# Substitutions in a minibinder against an Idiomarina PTS EIIA domain

A loop tryptophan was the most distinctive residue of the site studied here, which also held leucines, phenylalanines, tyrosines and several polar loop residues. The target was a PTS EIIA type-1 domain-containing protein from Idiomarina, possibly represented by a single domain.

Target sequence: MPAFSLLAPCSGRLVDSSHHPSPLIRAHWLGRTTCIDVSSNQLLAPTAAKVDYVSPAGNFIHLLSSQHGRIMLFLGAYEQSTKIPAIQRHISSGNEVERGAPLLSLNQTLLRQQTNLYNLMAVILQPNIEFDTLTLRNSGAVTALESELVIQKDVS

Starting sequence of the 66-residue helical minibinder: MEEEIKRLEKEVEKKIEKLEDENMKDFFFFSLGSAERMTKERKLIFLKHLLDEVKEVAEREKRRKQ

The predicted pose of the binder on its target:
């Protein structure tokens, strides 16, 4: 594995962050960001981590990894709801998870029936290493736990 | 500059709490907390942009109710 390796937490198609409806995400104010148009029915831990925070609806998750720093996963939806029926949460704040642990189950049939639910997953990194050596992939298909999200630059 | 940052933080927090979209509230609150790691100059700029985005979501919420 390269020095900084981050596997896709879900399957889908990478979408450049410039397509995200939030200007904060488009401008990378929160960290290096790529987006996945999710097609799989699960969100999986991309690495062993502590769950520092998970929203009650499950759509915003913070993972703390000793190797990666903070990894934030945000499934964005412009929807007035304290609960998102298409999402089943499997974790709580404070849990520790191994790579591949299920974080969410996603009901793609129900997601596709909700015209105002946006199925774009923002993957936001605040890494332990210098930001200027990290580039995230922004296009192409990804498969959960198989596809790399990071274009590794020399970090010597 | 510190007084302006504190004023902006309070204004942003108050406006986030008024939002109805819980998904955006969670995102914005965490965005606000993430500013702790910024320099004061960058934090000031970030808070202004964050406030603008919170206001836009609030405006969209008003339109959807109409």
């Amino acid at each position: 594995m390269p020095a900084f390796s981050l596997l896709a937490p879900c399957s889908g198609r990478l979408v450049d962050s410039s397509h995200h409806p939030s200007p904060l995400i488009r401008a990378h104010w929160l960290g290096r960001t790529t987006c996945i148009d999710v097609s799989s029915n699960q969100l999986l831990a991309p690495t062993a981590a502590k769950v520092d925070y998970v929203s009650p609806a499950g759509n915003f998750i913070h993972l703390l990894s000793s190797q990666h720093g903070r990894i934030m996963l945000f499934l964005g939806a412009y929807e007035q709801s304290t609960k998102i029926p298409a999402i089943q949460r499997h974790i709580s704040s404070g849990n520790e998870v191994e790579r591949g642990a299920p974080l969410l189950s996603l009901n793609q049939t129900l997601l596709r029936q909700q015209t105002n639910l946006y199925n774009l997953m923002a993957v936001i990194l605040q890494p332990n290493i210098e930001f200027d050596t990290l580039t995230l992939r922004n296009s192409g298909a990804v498969t959960a736990l198989e596809s790399e999200l990071v274009i590794q630059k020399d970090v010597s | 500059m510190e007084e302006e940052i504190k004023r902006l933080e309070k204004e942003v927090e108050k406006k986030i709490e008024k939002l109805e979209d819980e998904n955006m509230k969670d995102f914005f609150f965490f965005s606000l907390g993430s500013a702790e790691r910024m320099t004061k100059e960058r934090k000031l700029i970030f808070l202004k942009h964050l406030l603008d985005e919170v206001k836009e979501v609030a405006e969209r919420e008003k339109r959807r109710k109409q």

All structures and binding outcomes below were computed, and none was measured. Each mutant was made from, and compared with, the best design so far, called the incumbent. Residues belong to the binder unless assigned to the target.

## 1. R37Y

Tyrosine replaced R37 in helix 2. The starting design had no reliable pose on the target, so none of its residues had assignable contacts. Computed binding went down. The mutant also lacked a reliable pose, leaving open whether the lost charge or the added ring was responsible.

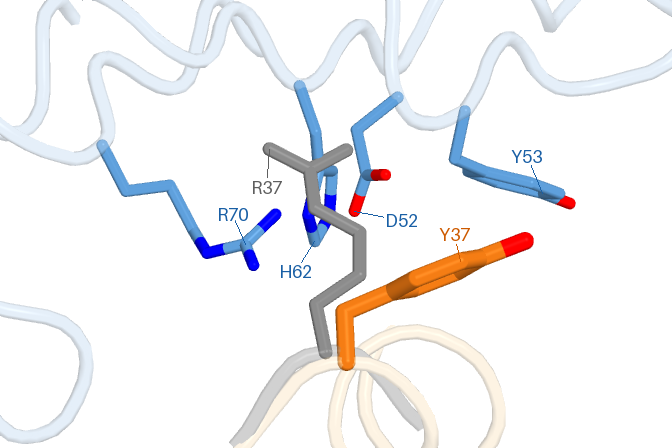
R37Y with target Y53, H62 and R70, showing the old side chain in gray, the new one in orange and target residues in blue. Each close-up shows one of several predicted models, with close polar atoms joined by dashes; only those that persist from model to model count as bonds in the text.

## 2. E20P+F28Q+S31D+R37K

This mutant put proline at loop position 20 and, in helix 2, exchanged a phenylalanine for glutamine, a serine for aspartate and an arginine for lysine. Computed binding went down, and no clear interface emerged to implicate any one substitution.

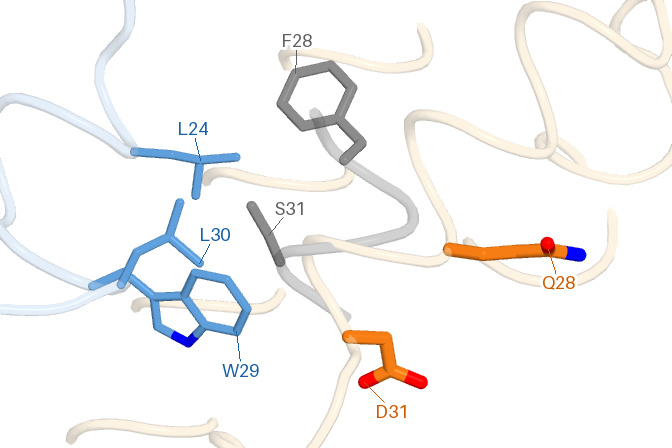
S31D and F28Q with target L24, W29 and L30.

## 3. E53D

E53 in helix 3 was shortened by one methylene while keeping its charge. Computed binding stayed about level, and the starting design remained the incumbent. The placement of the binder was still uncertain.

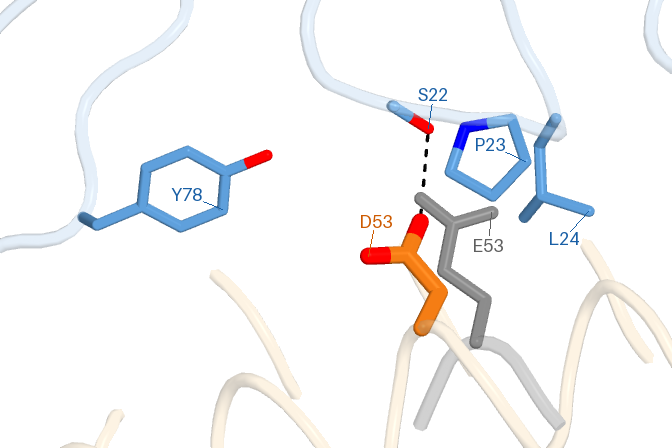
E53D with target S22, P23, L24 and Y78.

## 4. F27L

In helix 2, F27 became leucine, a smaller hydrophobic residue. Computed binding went down. No contacts could be assigned, but the result suggested that the size or flat shape of the ring mattered beyond its hydrophobicity.

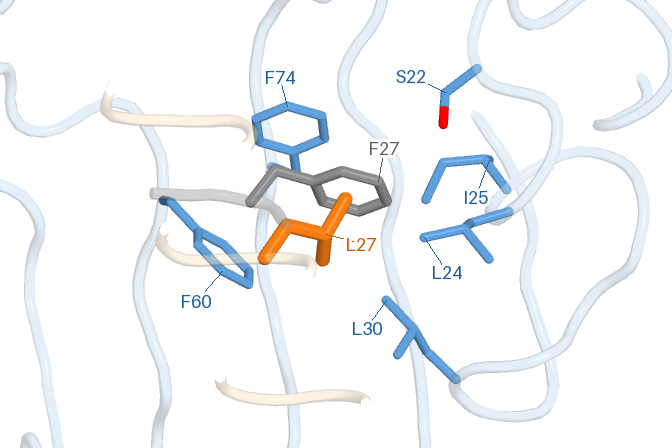
F27L with target L24, I25, L30, F60 and F74.

## 5. D21N+F29M+F30V+K40P

Loop residue D21 lost its charge, two phenylalanines of helix 2 became nonaromatic, and proline entered helix 3. There was little change in computed binding, and the set was not kept. With the pose unresolved, tolerance of each substitution could not be distinguished from opposing effects that cancelled.

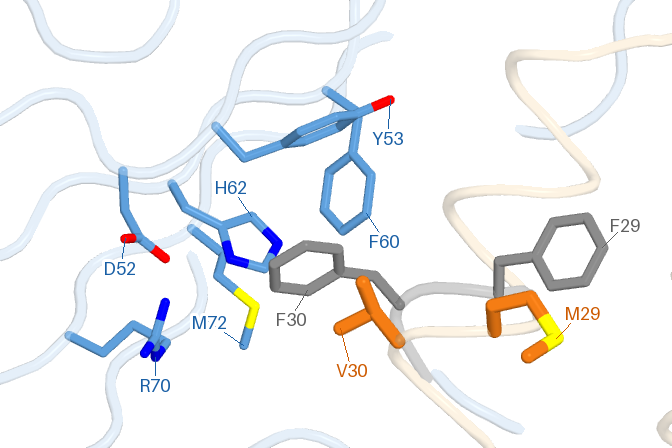
F30V and F29M with target Y53, F60, H62 and M72.

## 6. F27H+F28H

Two adjacent phenylalanines in helix 2 became histidines, whose rings are smaller and more polar. Computed binding went down. A loss of hydrophobic surface was a plausible cause, in line with F27L, although there was no dependable complex to confirm it.

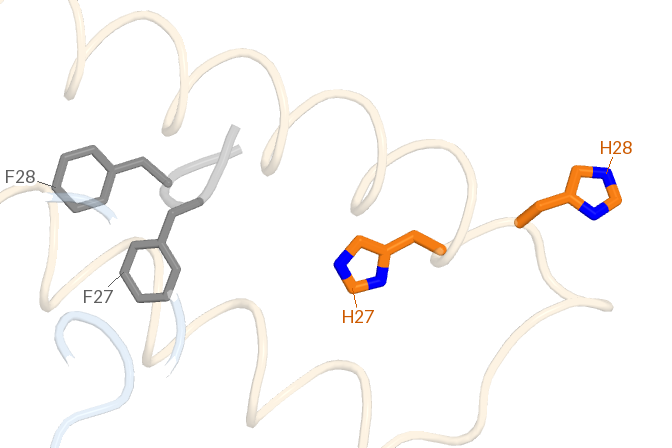
Close-up of F27H and F28H on the binder.

## 7. R37A

R37 was cut back to alanine, removing its charge and most of its length. Computed binding held roughly steady, and the incumbent stayed. The pose remained uncertain, but the comparison suggested that R37Y had suffered more from gaining a bulky ring than from losing arginine.

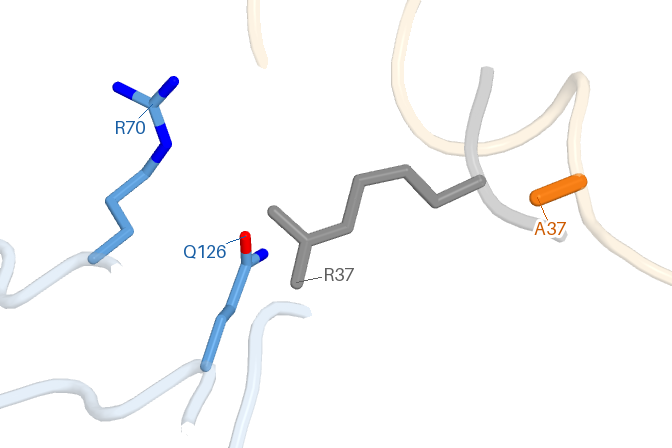
R37A with target R70 and Q126.

## 8. E20L+N23V+S34N+H49N

Hydrophobic residues replaced E20 in the loop and N23 in helix 2, while asparagines replaced S34 in helix 2 and H49 in helix 3. Together they sent computed binding down. The model offered no trustworthy contacts to explain the decline.

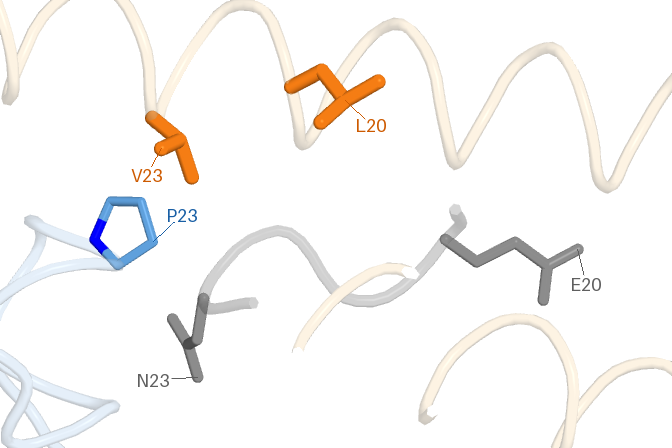
N23V and E20L with target P23.

## 9. E20Q

E20 was exchanged for glutamine, its neutral amide counterpart. Computed binding was essentially unchanged, and the substitution was not retained. The charge at this loop position appeared to matter little in a binder that still had no settled pose.

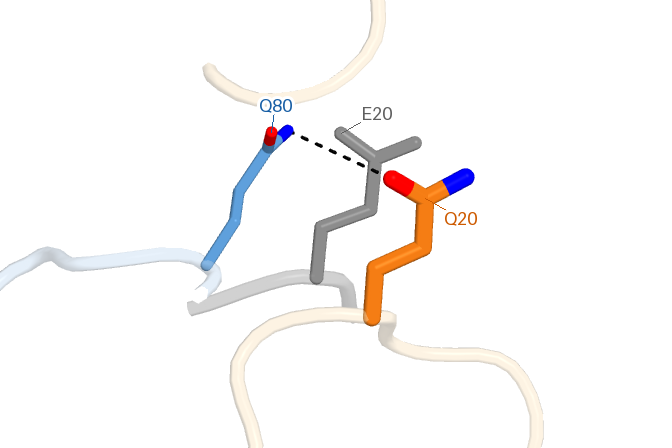
E20Q with target Q80.

## 10. E53F

Phenylalanine took the place of E53 in helix 3, and computed binding went down. Because aspartate had been tolerated, the position seemed to prefer an acidic or polar group to a hydrophobic ring, though no firm contacts supported that inference.

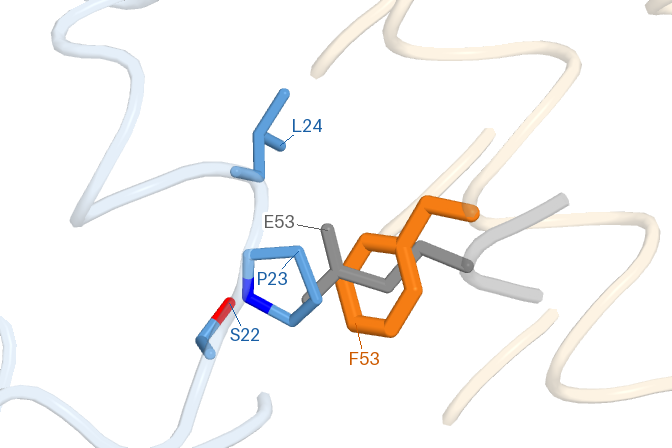
E53F with target S22, P23 and L24.

## 11. F30I+R37K+F46Y+E53D

F30 became isoleucine, F46 in helix 3 gained a hydroxyl, and R37 and E53 were exchanged for residues of the same charge. Computed binding went down, again without a credible pose. E53D had been neutral alone, which pointed to the other substitutions or to the combination.

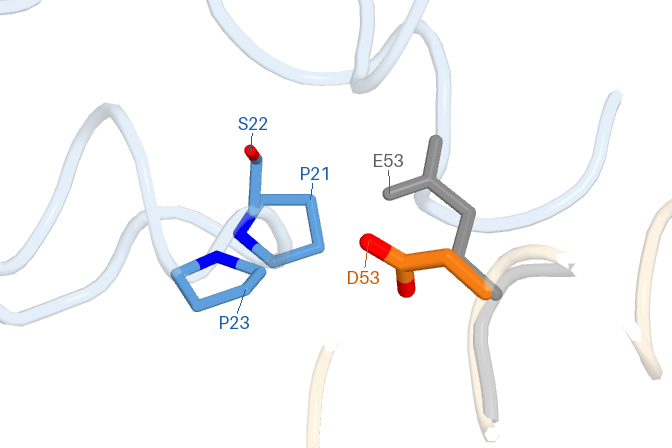
E53D with target P21, S22 and P23.

## 12. D21E

Loop residue D21, which had no assignable partner, was lengthened by one methylene. Computed binding went up, and this mutant became the incumbent. The binder now had a defined pose, with E21 resting against target Q80. The extra reach may have helped it settle beside that target loop in this sequence background.

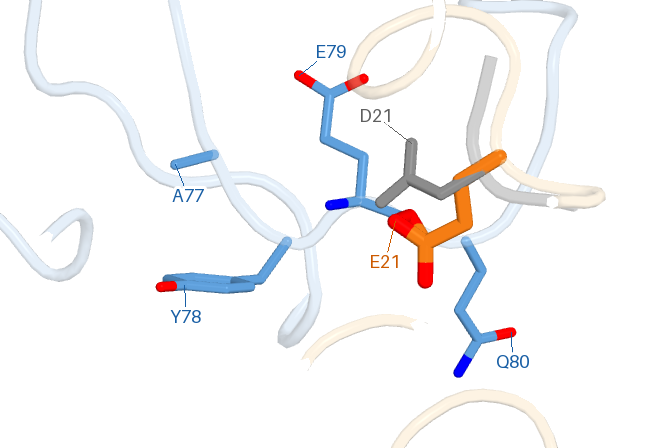
D21E with target A77, Y78, E79 and Q80.

## 13. E21N+D26L+F27G+V57W

In the incumbent, E21 touched target Q80, D26 formed a hydrogen bond with target Y53, and V57 in helix 3 lay against target Y78. F27 sat in a hydrophobic patch made of target L24, I25, L30, F60 and F74.

With all four replaced, computed binding went down sharply and the defined pose was lost. Removing the F27 ring probably left that patch uncovered, consistent with the earlier substitutions there, but the other three could also have contributed.

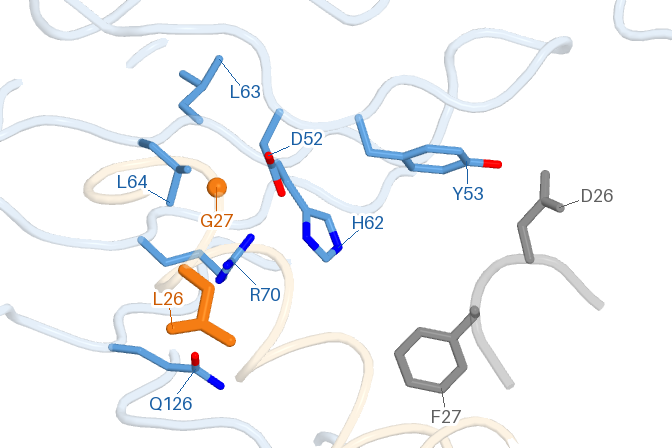
F27G and D26L with target Y53, H62, R70 and Q126.

## 14. E17A

Alanine replaced E17, a helix 1 residue with no persistent contact to the target. Computed binding went down. A17 had no lasting contact either, so the interface did not explain the result.

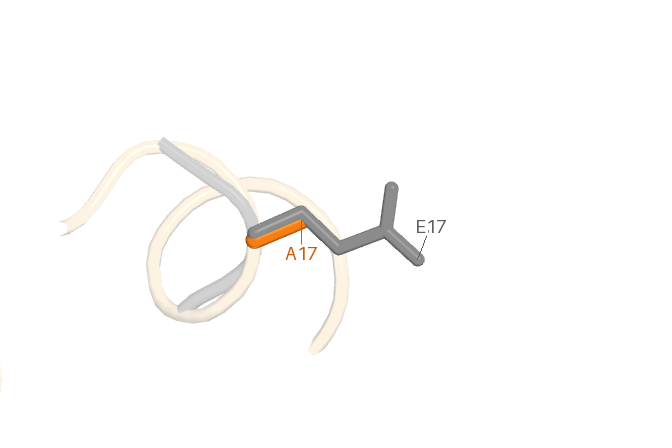
Close-up of E17A on the binder.

## 15. E21D+N23D+F30V+H49V

Before substitution, E21 touched target Q80, while N23 lay against target N59 and hydrogen-bonded to the backbone of target S81. F30 contacted target F60 and H62, and H49 leaned on target W29.

Computed binding went down steeply, and the binder could no longer be placed reliably. Aspartate lacks the hydrogen-bond donor of asparagine, and valine offers a tryptophan less surface than histidine does. N23D and H49V were therefore plausible causes, though neither was tested alone.

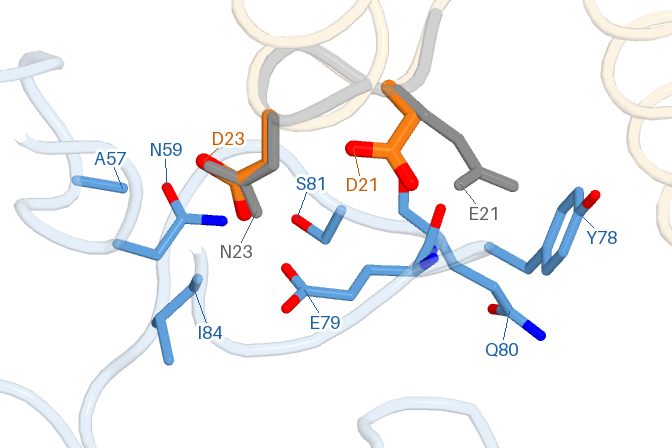
N23D and E21D with target A57, N59, Q80 and S81.

## 16. E22Y+M24L+D26G+F30V

All four substitutions lay in helix 2. E22 had contacted target T82, and M24 had covered target A77 and Y78. D26 had hydrogen-bonded to target Y53, and F30 had met target F60 and H62.

Computed binding went up by a large margin, making this mutant the incumbent. Y22 only grazed target Y53, P56 and T82, and G26 made marginal contact with target Y53 and F60. L24 stayed against target Y78, while V30 reached target M72 as well as F60 and H62. The unchanged N23 gained packing against target S55 and A57 and a hydrogen bond to the latter's backbone. Packing was lost between F27 and target L24, and between E53 and target S22.

Smaller residues at 26 and 30 may have let helix 2 sit more snugly against the target's strands. No single substitution could be credited, and F30V had already appeared in one neutral and one strongly unfavorable set.

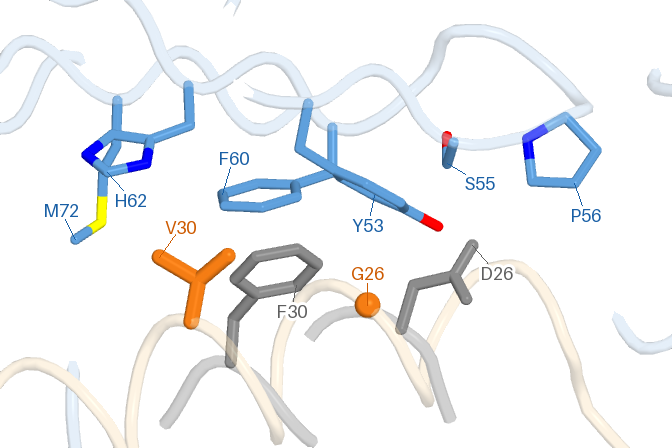
F30V and D26G with target Y53, F60, H62 and M72.

## 17. L24K+F27L+L50D+E53D

L24 had rested on target Y78, and F27 on target I25, L30, F60 and F74. In helix 3, L50 had just brushed target L24, while E53 had packed against that leucine and hydrogen-bonded to target S22 and Y78.

Computed binding went far down, and no dependable pose remained. Two leucines had become charged near hydrophobic target residues, which probably added a desolvation cost to the penalty already seen for F27L alone.

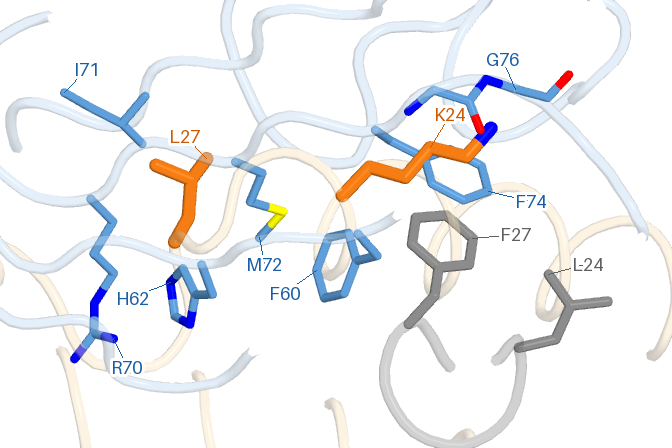
F27L and L24K with target F60, H62, M72 and F74.

## 18. E21D+S34T

E21, by now only in glancing contact with target E79, Q80 and S81, was returned to aspartate. S34, which hydrogen-bonded to target Q126, gained a methyl group as threonine.

Computed binding went up, and the pair was kept. D21 lightly touched target Q80, S81 and T82, T34 packed against target Q126 in place of the hydrogen bond, and F27 lost its packing with target I25. The added methyl may have improved the fit, and the reach of glutamate may have become unnecessary after the helix 2 substitutions. The two effects were not separated.

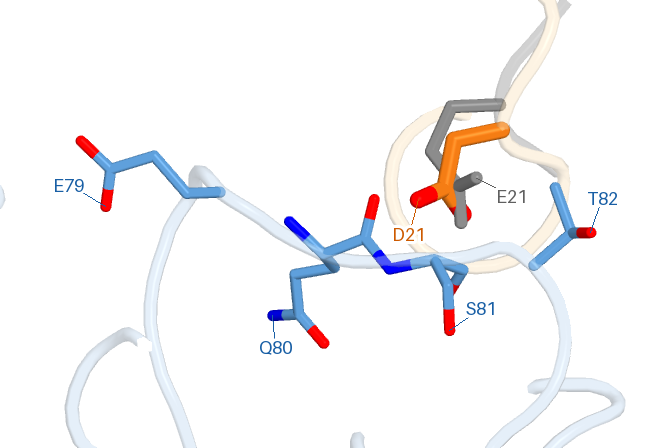
E21D with target E79, Q80, S81 and T82.

## The final design

Mutant 18 was the best overall, with computed binding far above that of the start. It carried E22Y+M24L+D26G+F30V+S34T, position 21 having returned to its original residue, and its interface was predicted with confidence.

Final sequence: MEEEIKRLEKEVEKKIEKLEDYNLKGFFFVSLGTAERMTKERKLIFLKHLLDEVKEVAEREKRRKQ

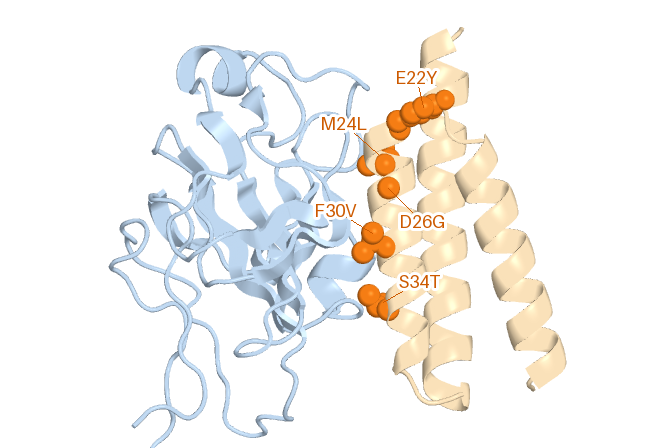
The whole final complex, with the target in pale blue, the binder in pale orange and side chains that differ from the start as orange spheres.

## What the predictions favored

The predictions favored a hydrophobic face on helix 2 centered on F27, whose ring met target L30, F60, F74 and Y78. L24 and F28 also covered target Y78, and S31 lay against target L30. Compact residues accompanied the ring: glycine at 26, valine at 30 against target Y53, F60 and H62, and threonine at 34 against target Q126. These were supported only in combination.

Polar residues flanked that face. The neutral amide of N23 hydrogen-bonded to the backbone of target A57, S81 and T82. R37 hydrogen-bonded to target Q126 but sat near the like charge of target R70, so its net value was uncertain.

On helix 3, the large side chains of R42, I45, F46 and H49 gathered around target W29, with F46 also reaching target L24 and L30. E53 packed against target P23, L24 and Y78 and hydrogen-bonded to the backbone of target L24. V57 added hydrophobic contact with target Y78, and R64 reached target E79 and the backbone of target Q80.

The clearest thing to avoid was replacing F27, since computed binding went down in every mutant that did so. Single substitutions also argued against tyrosine at 37, phenylalanine at 53 and alanine at 17. With less certainty, combined substitutions argued against charges at 24 and 50, polar residues at 28, and the loss of N23 or H49.